The surface this nanobody covers on the Micrococcales head-to-tail stopper has two main features: a short helix bearing acidic side chains, and a largely nonpolar strand whose backbone is open to hydrogen bonding. Every structure here is a computer model, and every effect on binding is predicted by scoring those models, with nothing measured.

The target sequence is: MSELDDFYVHTVTVETLTGTDGYGRELFAAPVILTPPDTGVFVEQKRRMVRDANGAEVISESTVYGRPEAADLFLPGSRVTYRGATSHVLTVALNDSGDLELPDHIQVALT

The starting nanobody is: EVQLVESGGGVVQPGGSLRLSCAASGFTYNFLQMYWYRQAAGIERELIASIQGLGITDYVDSVKGRFTISRDNSENTMYLQMNSLRAEDTGLYYCARIGVTRRGRGLYLDIANLYWGQGTLVTVSS

The two are predicted to dock like this:
Amino acid sequence: MSELDDFYVHTVTVETLTGTDGYGRELFAAPVILTPPDTGVFVEQKRRMVRDANGAEVISESTVYGRPEAADLFLPGSRVTYRGATSHVLTVALNDSGDLELPDHIQVALT
Amino acid sequence: EVQLVESGGGVVQPGGSLRLSCAASGFTYNFLQMYWYRQAAGIERELIASIQGLGITDYVDSVKGRFTISRDNSENTMYLQMNSLRAEDTGLYYCARIGVTRRGRGLYLDIANLYWGQGTLVTVSS
């Protein structure tokens, strides 16, 4: 139980990128619904510059904050649906709390 | 220093059972995705089962219904219960964990670079 449990009030659906087929099409796992009170997240709609998995600078349109145990659902390239809009994961970071002095959490940068 | 140590391999007859263990130590997080792989002679390692931080499991078809992956995060130990063993299950079984890369203040998941154990041998023969 995280000190952030009251903060995680949003629901997202995650389709984790699991690989590509022989034609280069992305393969996704079955949807997982992350929802309060047990698995919820917080979605912050704020543009920021991030580096993607290849090191390229890209613009992130939003950030998902969540429990660290959910980190491996958000592999780069995974699809995240929030309030009917689908974005892709640019990065997933664990324990990025320097500015906020927060307990362990994930920060997931979305397109 | 991070470590993954497998145990529980041995010789069993077809139809028998084994329980493999993977003791993990030195990792910052004990709940990140872990895997069982196996390697038969002359073949590349194959993924056979995985378990995610929220407890979601997955299996390749050849072991579904016979093998069960589980994890005890309080003991930092993952298990593979193998039932109804067949000769084709013979091989070296490896525990693996999703890799991480530190960039600045964050740890980032890196599926391309797993951490590996040294393996435990399973032989199924009559």

Numbering runs sequentially along each chain, without an antibody scheme. The binder's CDR1 and CDR2 loops gather around the target helix, from Pro68 to Asp72, while CDR3 follows the target strand from Thr91 to Leu94. Each variant is made from, and compared with, the best design so far, which we call the parent.

We begin with Phe31 to Gly in CDR1 and Gly53 to Ser in CDR2, and predicted binding is reduced. Serine adds hydrogen bonds to the target's Glu69 and Asp72, but glycine gives up the ring that lies against target Pro68 and Glu69. The new bonds may not repay the lost packing.

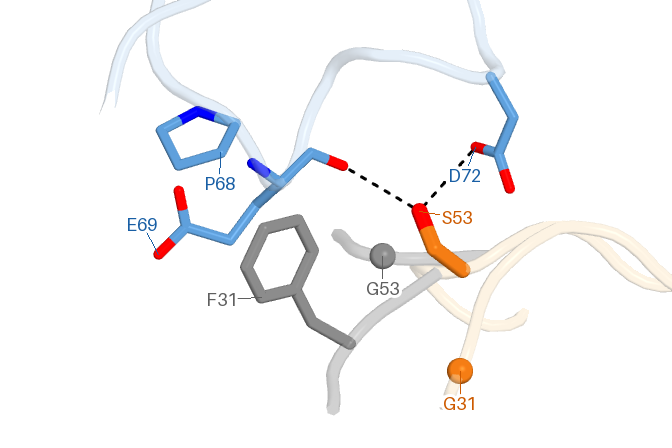
Phe31 to Gly and Gly53 to Ser, with old side chains gray, new ones orange, and target Pro68, Glu69 and Asp72 blue. Only one of the repeated predictions is pictured each time, with dashes for its possible hydrogen bonds; the text follows the consensus of the predictions, so the two can differ.

Gly106 to Asn, in CDR3, scores above the parent. Glycine only grazes target Leu94, whereas asparagine rests on the strand's Ala93 and hydrogen-bonds to its Asn95. Binder Tyr29 also gains a bond to target Asp104. A polar side chain seems useful here, and this variant becomes the parent.

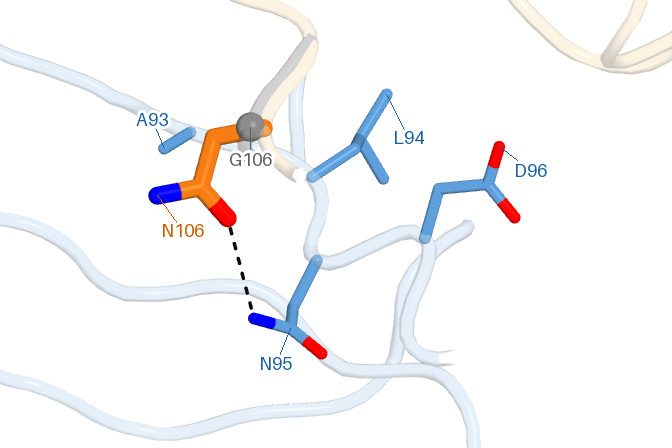
Gly106 to Asn, beside target Ala93, Leu94, Asn95 and Asp96.

Staying in CDR3, Arg102 to Pro with Asn106 to Ser improves predicted binding. Serine keeps the bond to target Asn95, and binder Arg103 gains one to the backbone of target Arg51. Proline makes no lasting contact, though the arginine hardly reaches the target either. Proline may stiffen the loop, but we cannot divide the credit. Both mutations carry forward.

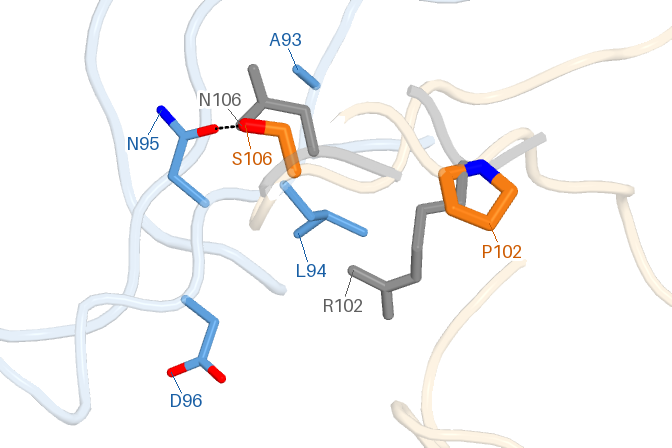
Arg102 to Pro and Asn106 to Ser, with target Ala93 through Asp96.

Gln52 to Tyr in CDR2, together with Ser106 to Asn, is predicted to bind worse. Tyrosine lies against target Thr16, Asp72 and Leu73 but gives up glutamine's hydrogen bond to the Asp72 backbone. Asparagine this time touches target Ala93 without bonding to Asn95, so both positions trade a polar bond for packing.

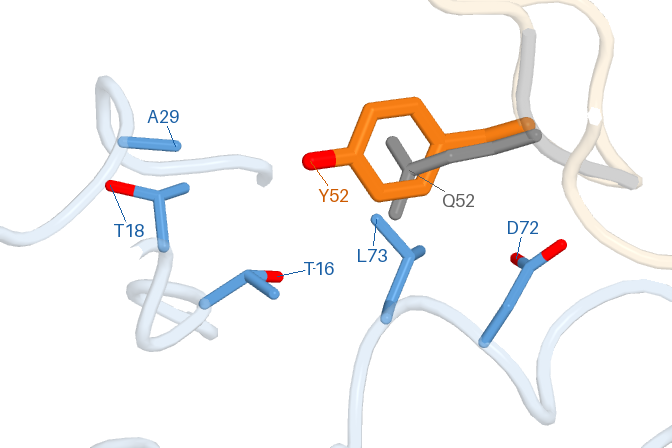
Gln52 to Tyr, among target Thr16, Asp72 and Leu73.

With Ser106 to Phe and Tyr108 to Asp, the variant scores far below the parent. These CDR3 positions normally bond to target Asn95 and cover Thr91 and Ala93. The variant cannot be placed reliably, so we can only suspect that losing the serine hydroxyl and putting a charge on a mostly nonpolar patch are costly.

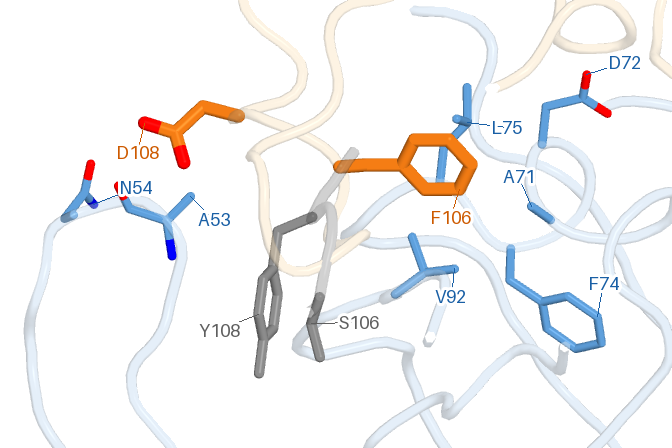
Ser106 to Phe and Tyr108 to Asp, overlaid on the parent's pose, with target Ala71, Asp72, Leu75 and Val92.

Pairing Phe31 to Gly with Gln52 to Tyr is computed to be unfavorable. Tyrosine again exchanges the bond to target Asp72 for broader packing, while glycine leaves target Pro68 and Glu69 uncovered. Both variants with Gly31 have fallen behind, though neither tests it alone.

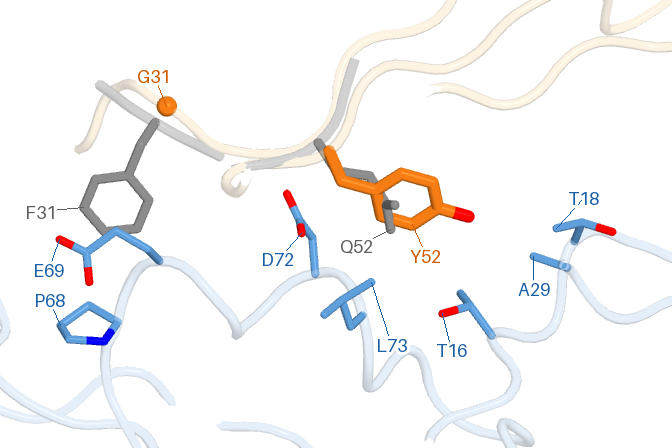
Phe31 to Gly and Gln52 to Tyr, with target Thr16, Pro68, Glu69, Asp72 and Leu73.

Now take Leu32 to Phe in CDR1 with Tyr108 to His: predicted binding is sharply reduced. In the parent both residues lie on the target strand, leucine at Leu94 and tyrosine at Thr91 and Ala93. No dependable arrangement emerges for the variant, so contacts cannot tell us why.

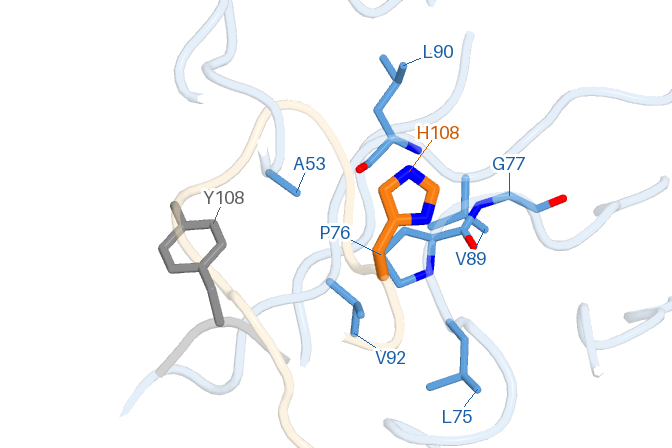
Tyr108 to His, overlaid on the parent's pose, near target Leu75, Pro76, Leu90 and Val92.

Arg105 to Tyr with Tyr108 to His, both in CDR3, is far inferior by the score. Position 105 keeps its backbone bond to target Asp96 and adds contact with Asp99, but loses a positive charge beside these acids. Histidine reaches target Ala93 and no longer Thr91. Either loss could matter.

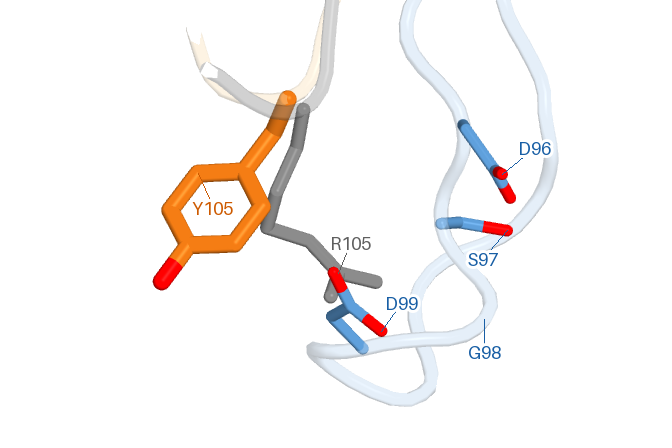
Arg105 to Tyr, beside target Asp96 through Asp99.

Gln33 to Arg in CDR1 plus Leu109 to Tyr in CDR3 is predicted to bind much worse. Both original residues press on target Asp72, and the leucine also bridges Ala71 on the helix and Val92 on the strand. Larger side chains may crowd this junction, but the modelled complex is too uncertain to show it.

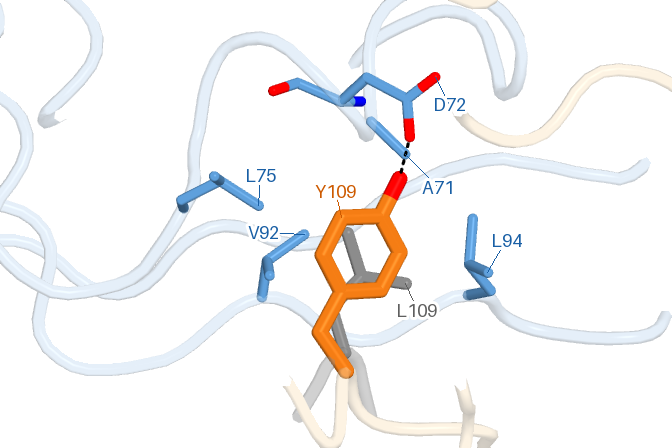
Leu109 to Tyr, with target Ala71, Asp72, Leu75, Val92 and Leu94.

Gln52 to Tyr on its own scores below the parent. The ring contacts target Asp72 and Leu73, but the hydrogen bond to the Asp72 backbone disappears, as does the one from binder Arg103 to target Arg51. In this parent, the packing apparently falls short of replacing them.

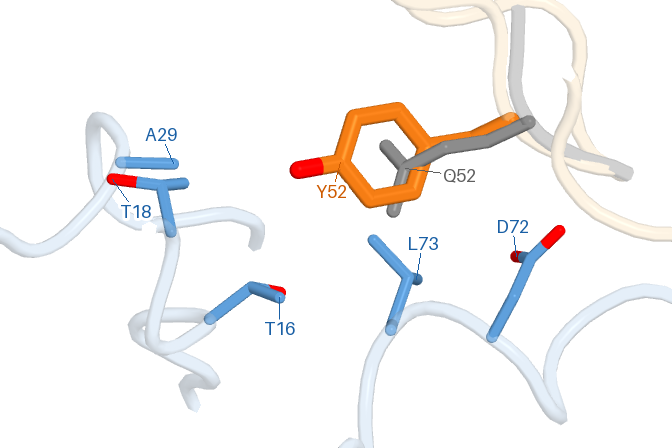
Gln52 to Tyr, with target Thr16, Thr18, Ala29, Asp72 and Leu73.

Phe31 to Leu with Leu54 to Arg greatly reduces predicted binding. Along the target helix, position 31 keeps Glu69 but loses Pro68, and position 54, in CDR2, leaves Glu69 and Ala70 for Leu73. Binder Gln52 also loses its bond to target Asp72. We might expect arginine to suit an acidic helix, yet no salt bridge appears.

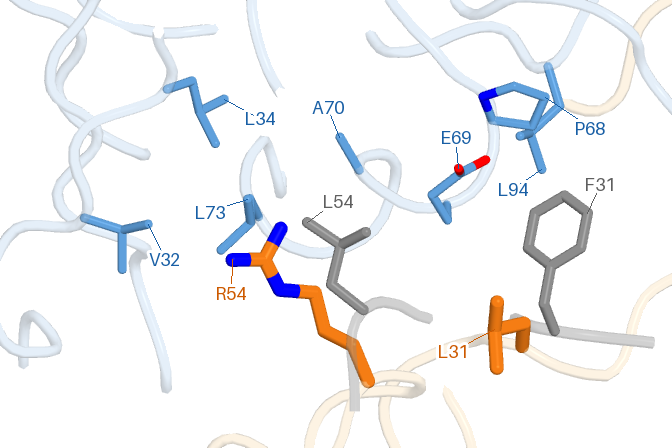
Phe31 to Leu and Leu54 to Arg, around target Pro68, Glu69, Ala70 and Leu73.

Gly53 to Asn combined with Ser106 to Thr is computed to be strongly unfavorable. Asparagine adds a bond to the backbone of target Glu69, and threonine keeps target Asn95 while touching Ala93, so the local contacts do not explain the result. Elsewhere, binder Leu32 and Leu109 lose target Leu94 and Ala71 respectively, which may reflect a shifted fit.

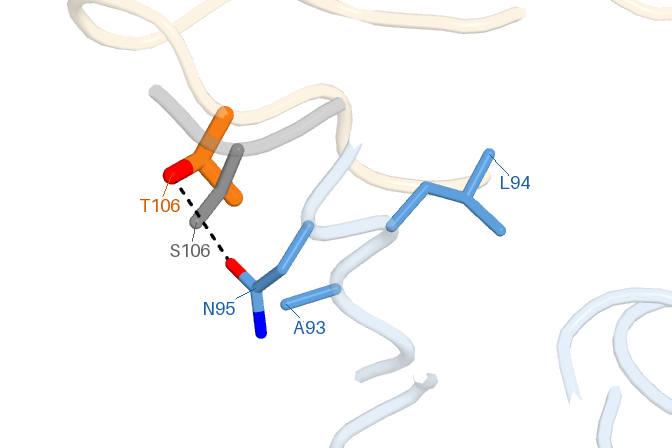
Ser106 to Thr, beside target Ala93, Leu94 and Asn95.

The single CDR3 mutation Ile98 to Tyr scores far below the parent. Isoleucine only brushes target Leu75, and the variant has no trustworthy placement. Perhaps the ring lacks room or disturbs the binder's own loop.

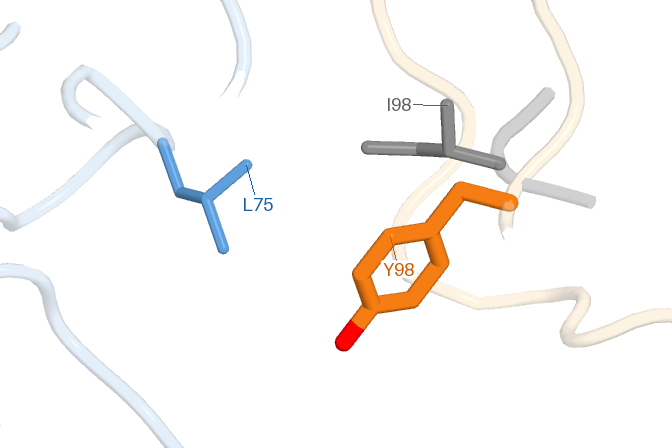
Ile98 to Tyr, near target Leu75.

Tyr108 to Trp is inferior by the score. Tryptophan covers the same target residues, Thr91 and Ala93, while binder Arg103 loses its bond to target Arg51. The larger ring gains no new partner and may unsettle its neighbors.

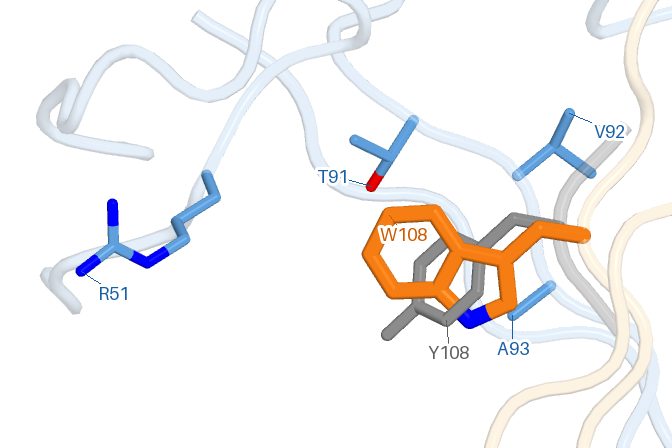
Tyr108 to Trp, with target Arg51, Thr91, Val92 and Ala93.

With Leu109 to His, the nanobody is predicted to bind much worse. Leucine touches target Ala71, Asp72 and Val92 and pairs with the Val92 backbone. Histidine loses all of this and meets only target Leu75. A polar ring seems poorly suited to the greasy seam between helix and strand.

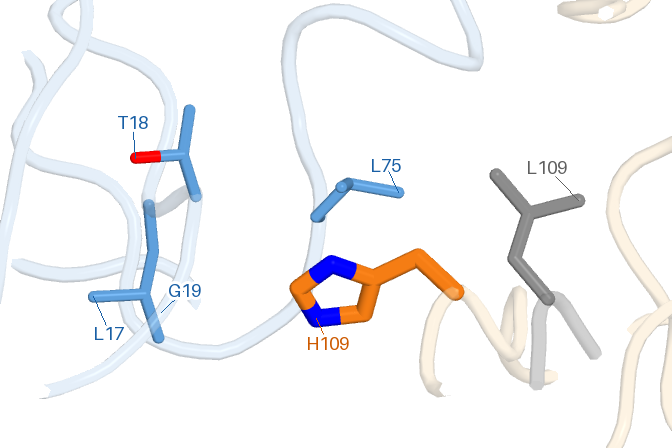
Leu109 to His, with the parent overlaid on the variant's pose, near target Leu17, Thr18, Gly19 and Leu75.

Gln33 to Ala together with Gln52 to Tyr is superior by the score. Alanine preserves both the packing and the backbone-mediated bond to target Asp72, and tyrosine spreads over target Thr16, Asp72 and Leu73. Binder Leu47 and Asp58 reach target Thr18 and Ala29 respectively, and binder Leu54 bonds to the backbone of target Glu69.

Since Tyr52 alone scores below this same parent, Ala33 makes the difference, plausibly by leaving room for the ring. We do not know how alanine would fare alone. This pair carries forward.

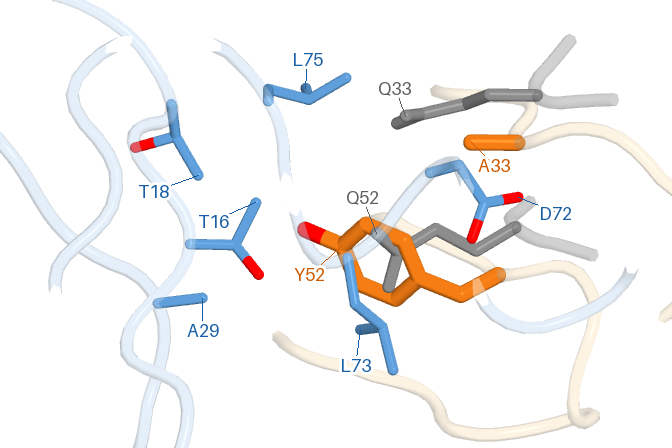
Gln33 to Ala and Gln52 to Tyr, with target Thr16, Thr18, Ala29, Asp72 and Leu73.

Tyr52 to Trp with Leu107 to Glu, in CDR3, scores far below the new parent. Tryptophan loses target Leu73, and the contacts just gained by binder Leu47, Leu54 and Asp58 vanish. Glutamate keeps the backbone bond to target Leu94 but brings negative charge to an acidic protein. Bulk, charge or both may be responsible.

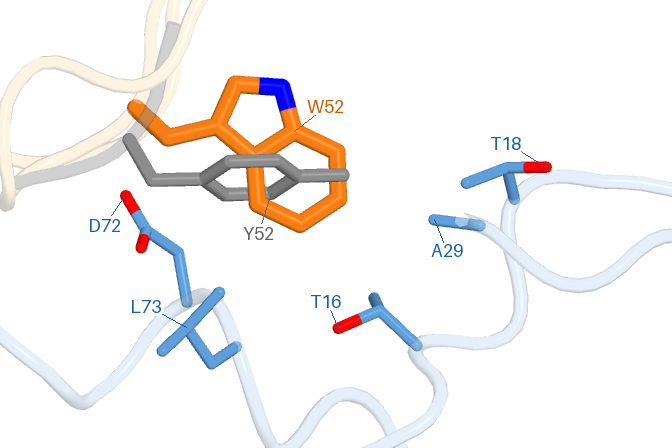
Tyr52 to Trp, with target Thr16, Thr18, Ala29, Asp72 and Leu73.

The best design overall therefore carries Gln33 to Ala, Gln52 to Tyr, Arg102 to Pro and Gly106 to Ser. It is predicted to bind far better than the start, with a confidently modelled interface.

Its sequence is: EVQLVESGGGVVQPGGSLRLSCAASGFTYNFLAMYWYRQAAGIERELIASIYGLGITDYVDSVKGRFTISRDNSENTMYLQMNSLRAEDTGLYYCARIGVTPRGRSLYLDIANLYWGQGTLVTVSS

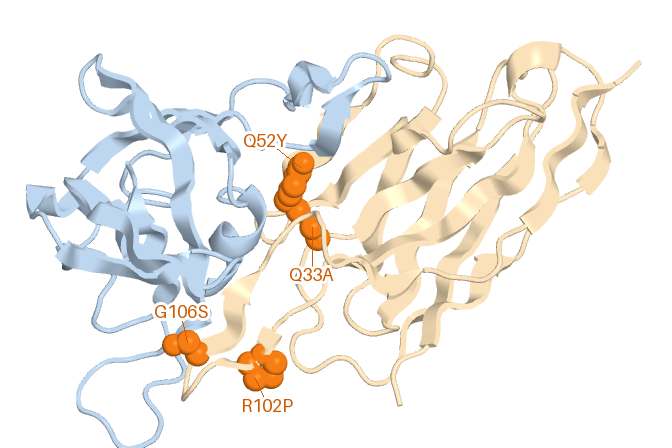
The final complex, with the target pale blue, the binder pale orange, and side chains that differ from the start as orange spheres.

So what does this target want from a binder? At the helix, the predictions favor backbone hydrogen bonds to target Asp72 from binder Ala33 and Gly53, surrounded by nonpolar packing. Binder Phe31 covers target Pro68 and Glu69, and binder Leu54 covers Glu69 and Ala70. Tyrosine at binder position 52 extends that cover to target Thr16 and Leu73, but is favored only alongside the small alanine at 33.

At the strand, they favor backbone pairing from binder Leu107 and Leu109 to target Leu94 and Val92. Leucine at 109 fills the seam, tyrosine at 108 lies over target Thr91 and Ala93, and a small polar residue at 106 reaches target Asn95, with Pro102 accompanying serine in the best loop.

The predictions argue against histidine at binder position 109, tyrosine at 98 and tryptophan at 108. More tentatively, because these come in pairs, they disfavor shrinking Phe31, enlarging Gly53, histidine at 108, and new charges at 33, 54, 107 or 108. Throughout, they favor side chains that fit together on the helix and strand over extra contacts that come at the expense of that fit.